# Nanobody substitutions against a bacterial 2-iminobutanoate/2-iminopropanoate deaminase

The starting design was a nanobody that sat against a bacterial 2-iminobutanoate/2-iminopropanoate deaminase using all three CDRs and part of its framework. Every structure and outcome here was computed, and none was measured experimentally.

Target: MDAQVVEAPFDWQEQYAISQAHRVGHLVFTSGQAAIAPDGTVVGAGDLRAQIEQTMTNLAAVLEAAGSSLERVFKVTIYVTDMAGFPDIVDMRRRWFKAPWPSDTIVQVAALGLPELLVEIEAVATVDEA

Starting nanobody: QVQLVETGGGLVQPGGSLRLSCTASGFTIENYIMTWYRQAPGKQRELVAVITSRGGHENYTDSVRGRFTISRDNTKNMVYLQMNSLKPEDTAVYYCNVANGKSWGQGTQVTVSS

Numbering runs sequentially along each chain, without an antibody scheme. Binder Leu47, Tyr37, Ile33 and Ser53 lined the target helix running through Glu53 and Glu64. CDR2 also covered target Arg95 and Trp96, while CDR3 reached target Pro9, Phe10 and Asp11. In the framework, Asp62 formed a salt bridge with target Arg49. Each variant was built on the best design so far, the incumbent, and compared with it.

## The CDR loops and target Trp96

In N31I/N100H, CDR1 Asn31 had only grazed target Glu64, while CDR3 Asn100 had rested on target Pro9 and Phe10. The variant ranked lower. It had no reliable pose, and neither substitution could be blamed individually.

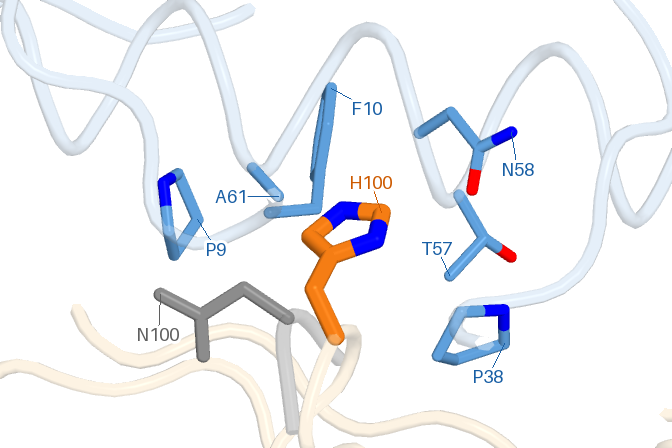
N100H near target Pro9, Phe10 and Pro38, with the old side chain gray, the new one orange and target residues blue. Only one of the repeated predictions is pictured each time, with dashes for its possible hydrogen bonds; the discussion ignores those that don't recur across predictions.

Y32L/N59Q replaced CDR1 Tyr32, which had no stable contact, and CDR2 Asn59, which hydrogen-bonded to target Arg95 and lay against Trp96. Predicted affinity fell, and the binder's placement became uncertain. Glutamine's extra carbon may have misplaced the amide, though Leu32 could equally have been responsible.

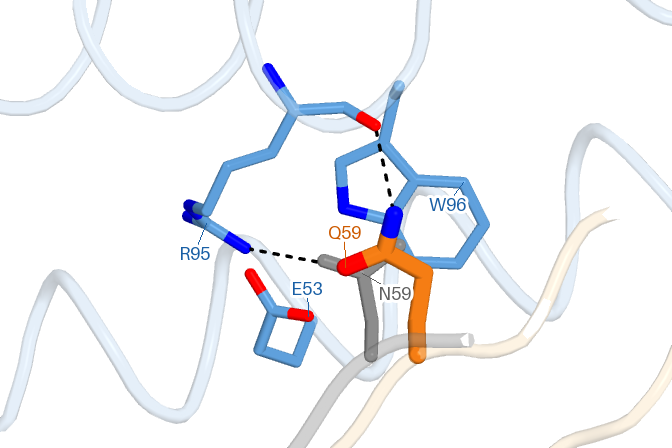
N59Q beside target Glu53, Arg95 and Trp96.

R54Y put an aromatic ring in place of a CDR2 arginine that had no persistent target contact. It was predicted to be harmful. No dependable pose emerged, and the starting contacts did not explain why.

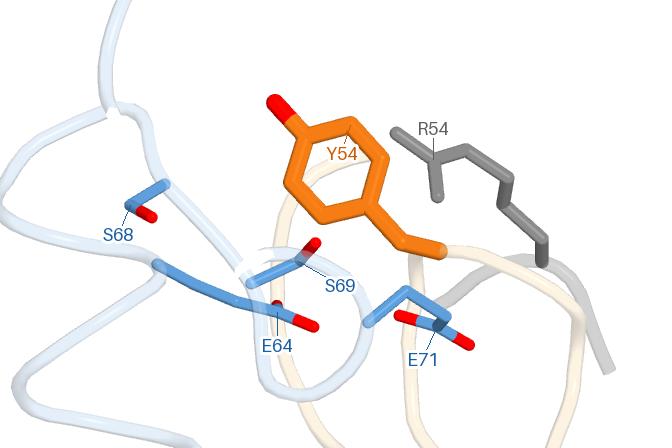
R54Y near target Glu64, Ser68, Ser69 and Glu71.

Y32R/N59F again changed the noncontacting Tyr32 and the asparagine bonded to target Arg95. The pair was inferior by the score, with no settled pose. Phenylalanine could not supply the amide's hydrogen bonding, a possible cost that was confounded with the new charge in CDR1.

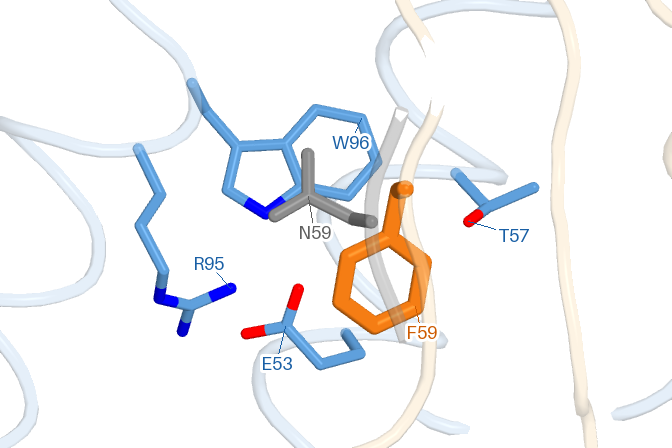
N59F beside target Thr57, Arg95 and Trp96.

CDR2 Val50, which lay against target Trp96, became histidine in V50H. This ranked lower and could not be placed with confidence. A larger, polar ring probably suited that hydrophobic contact less well than compact valine.

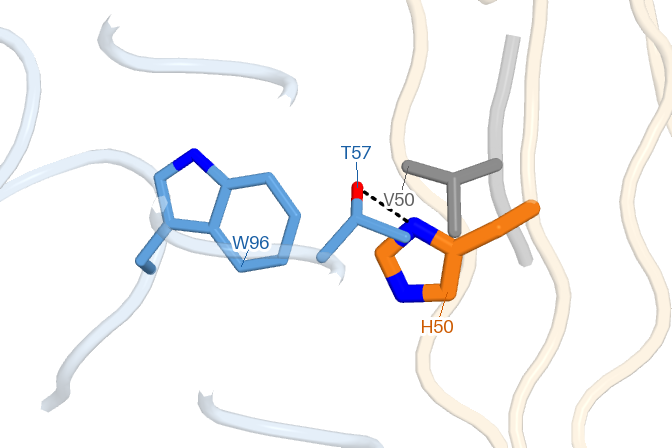
V50H beside target Thr57 and Trp96.

S53N/N59M altered two hydrogen-bonding CDR2 residues: Ser53, partnered with target Glu64, and Asn59, partnered with target Arg95. Predicted affinity dropped, and the pose was unresolved. Disturbing both polar anchors was a plausible cause, although their effects could not be separated.

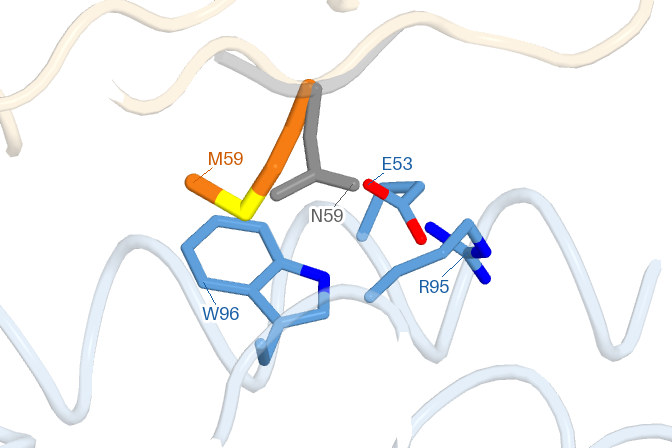
N59M laid onto the earlier design's pose, near target Glu53, Arg95 and Trp96.

S53Y/N100W placed large aromatics where Ser53 had bonded to target Glu64 and Asn100 had touched target Pro9 and Phe10. The combination was predicted to be harmful and gave no trustworthy pose. Either ring might have been hard to accommodate. The starting design remained the incumbent.

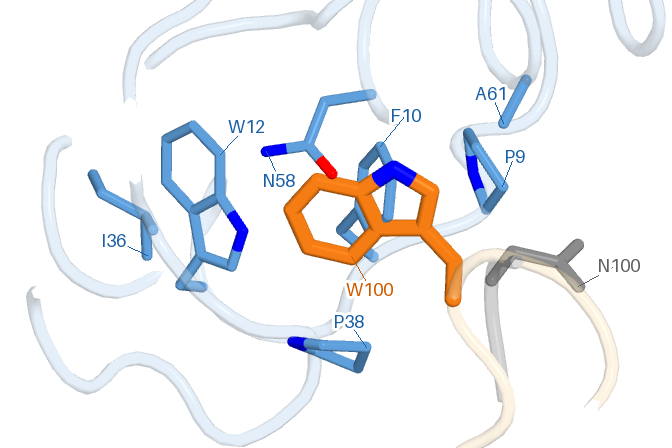
N100W laid onto the earlier design's pose, near target Pro9, Phe10, Trp12 and Pro38.

## The Glu64 helix and neighboring Glu71

I33V trimmed one carbon from the CDR1 residue that sat on target Ala60, Ala61 and Glu64. It ranked higher and became the incumbent. Val33 kept the same partners, while binder Tyr37, Gln44 and Arg54 gained packing against target Pro38, Val43 and Gly67, respectively. The shorter side chain may have let the whole nanobody settle closer to the target.

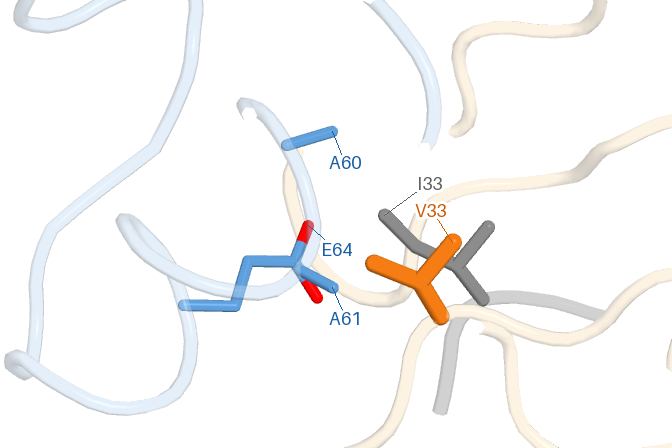
I33V against target Ala60, Ala61 and Glu64.

G55D/H57L changed two CDR2 residues that were then making only marginal contact, Gly55 with target Glu71 and His57 with target Trp96. Predicted affinity rose, and both were carried forward. Leu57 packed against Trp96, and Asp55 hydrogen-bonded to target Ser69 and the backbone of Glu71.

These gains apparently outweighed placing Asp55 against the like-charged Glu71 side chain. Binder Arg54 also lost a hydrogen bond to the target Gly67 backbone and a salt bridge to Asp128, both acquired since the start. Neither substitution was tested alone, so the credit belonged to the pair.

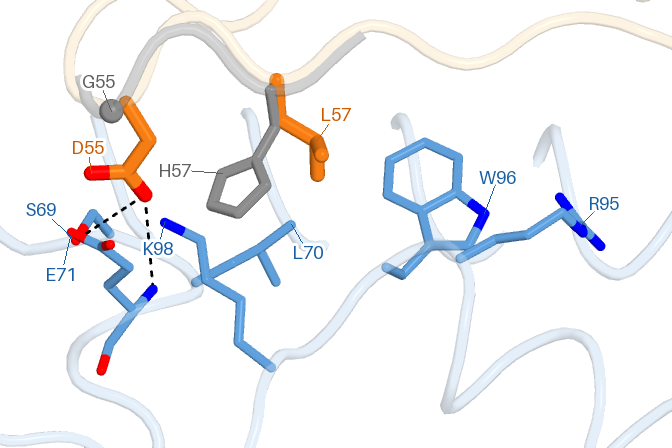
G55D/H57L near target Ser69, Glu71 and Trp96.

## CDR3 beside Phe10

N100I exchanged the CDR3 asparagine, by now resting on target Phe10, for a branched hydrophobic residue. The result was inferior by the score. Ile100 touched target Pro9 instead, and binder Trp104 lost its contact with target Pro38. Isoleucine seemed to trade away existing packing while offering no side-chain hydrogen bonds in return.

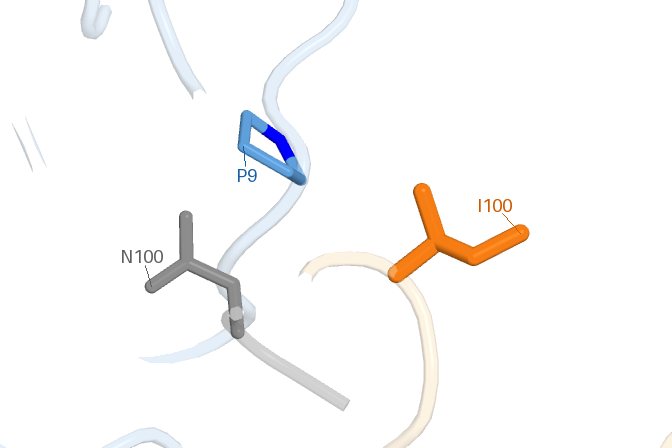
N100I near target Pro9, with the old binder laid onto the new pose.

## CDR2 along the helix and the Gly67–Ser69 loop

R54Y came up again in a different setting. Arg54 now lay across target Glu64, Gly67 and Ser69, hydrogen-bonding to the Ser68 backbone and, through its own backbone, to Glu64. The variant ranked far lower and lacked a credible pose. In both backgrounds, rigid tyrosine may have fitted this edge less well than flexible, positively charged arginine.

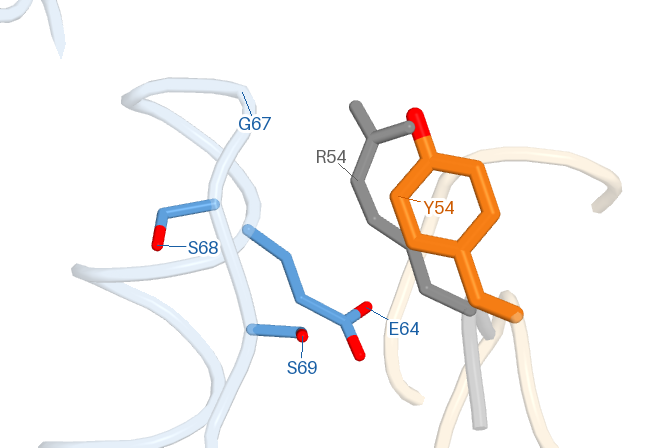
R54Y laid onto the earlier design's pose, near target Glu64, Gly67, Ser68 and Ser69.

S53I/D55E removed the hydroxyl of Ser53, which held target Glu64 through both side chain and backbone, and lengthened Asp55, which bonded to target Ser69 and Glu71. Predicted affinity fell sharply. The pose shifted, and neither new residue kept a stable contact. Binder Val33 lost target Ala61 and Glu64, and binder Tyr37 lost target Pro38. Short polar side chains had probably held CDR2 in register, though the pair did not reveal which mattered more.

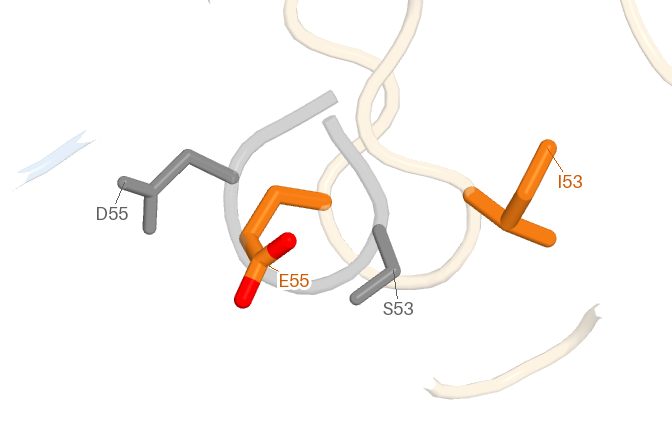
S53I/D55E with the old binder laid onto the new pose and no target residue close enough to draw.

V50I/T52H enlarged Val50, which sat against target Thr57 and Trp96, and Thr52, which just brushed target Ala60 and Glu64. This was predicted to be very harmful, and no convincing pose was found. Crowding against the helix could explain it, with either residue at fault.

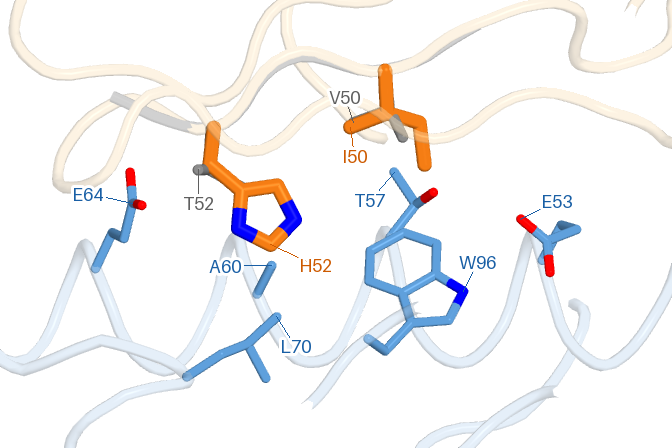
V50I/T52H laid onto the earlier design's pose, near target Thr57, Ala60, Glu64 and Trp96.

D55R reversed the charge of the aspartate that bonded to target Ser69 and the Glu71 backbone while sitting near the Glu71 carboxylate. It ranked lower. Arg55 did form a salt bridge with Glu71, but the earlier hydrogen bonds disappeared. Binder Tyr37 and Trp104 also lost target Pro38, and binder Arg54 lost target Gly67. Aspartate's short reach and hydrogen-bond geometry seemed to matter more than complementary charge.

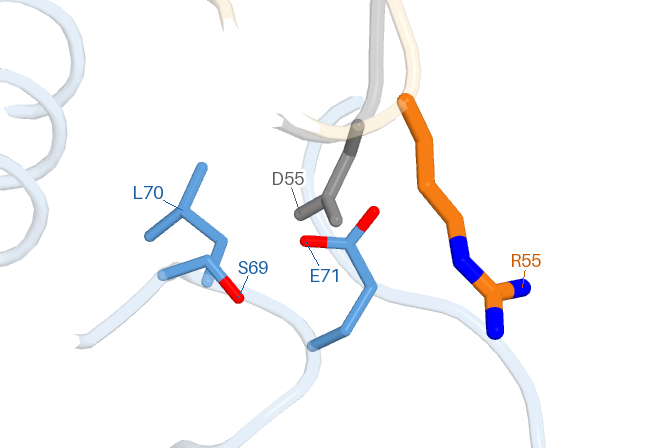
D55R beside target Ser69, Leu70 and Glu71.

T52Y put a large ring at the threonine that had only skimmed target Ala60 and Glu64. It was far inferior by the score, with no reliable placement. Together with the histidine-containing variant, this suggested that Thr52 had little spare room despite its light contact.

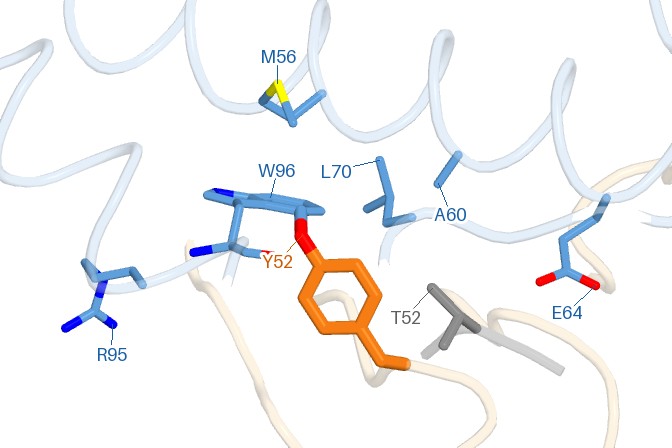
T52Y near target Ala60, Glu64, Leu70 and Trp96.

## The surface around CDR3

N100R replaced the asparagine on target Phe10 with a long, positively charged side chain. It was predicted to be helpful and became the incumbent. Arg100 packed against target Trp12, Asn58, Ala61 and Val62 and hydrogen-bonded to target Gln20 and Gln33. Its flexible stem and hydrogen-bonding tip probably reached partners that isoleucine could not. Histidine and tryptophan also lacked that combination, though each had been tried only alongside another substitution.

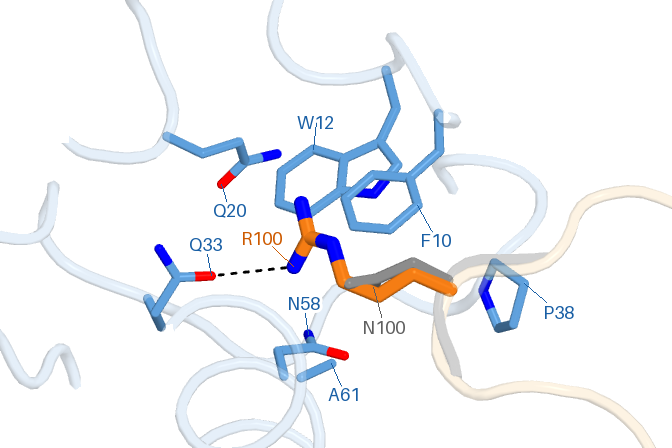
N100R among target Trp12, Gln20, Gln33, Asn58 and Ala61.

## What the predictions favor at this interface

The best design overall was I33V/G55D/H57L/N100R, which ranked far higher than the start and had a confidently predicted interface.

Final nanobody: QVQLVETGGGLVQPGGSLRLSCTASGFTIENYVMTWYRQAPGKQRELVAVITSRDGLENYTDSVRGRFTISRDNTKNMVYLQMNSLKPEDTAVYYCNVARGKSWGQGTQVTVSS

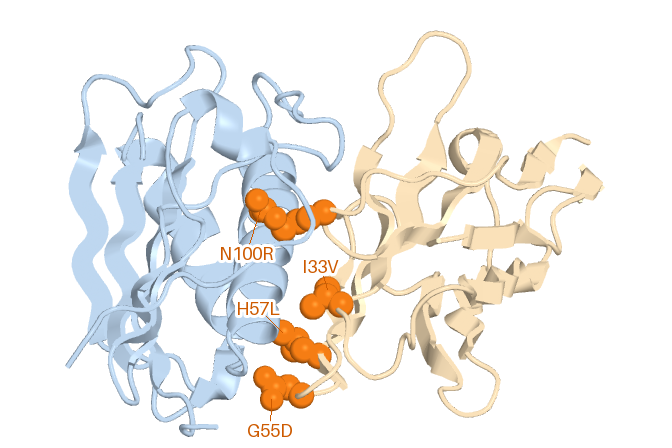
The whole final complex, with the target pale blue, the binder pale orange and side chains that differ from the start as orange spheres.

The predictions favored compact binder residues along the target helix: Val33 over Ala60 and Ala61, Val50 against Thr57 and nearby Trp96, a small Thr52, and Ser53 bonded to Glu64. Beside target Arg95 and Trp96, they favored keeping polar Asn59 and hydrophobic Leu57. Leu57 was supported only together with Asp55, which retained its bond to the target Glu71 backbone in the final model. The support for Ser53 and Asn59 likewise came from paired substitutions.

Long, flexible arginines suited two sites, binder position 54 along the target's Gly67–Ser69 loop and position 100 reaching toward target Trp12, Gln20 and Gln33. The framework contacts were never varied but persisted, including binder Tyr37 to target Gln54, Leu47 to target Glu53 and Asp62 to target Arg49.

The predictions argued against rings at binder positions 50, 52 and 54, isoleucine at 100, and gaining a salt bridge at 55 at the expense of existing hydrogen bonds and packing.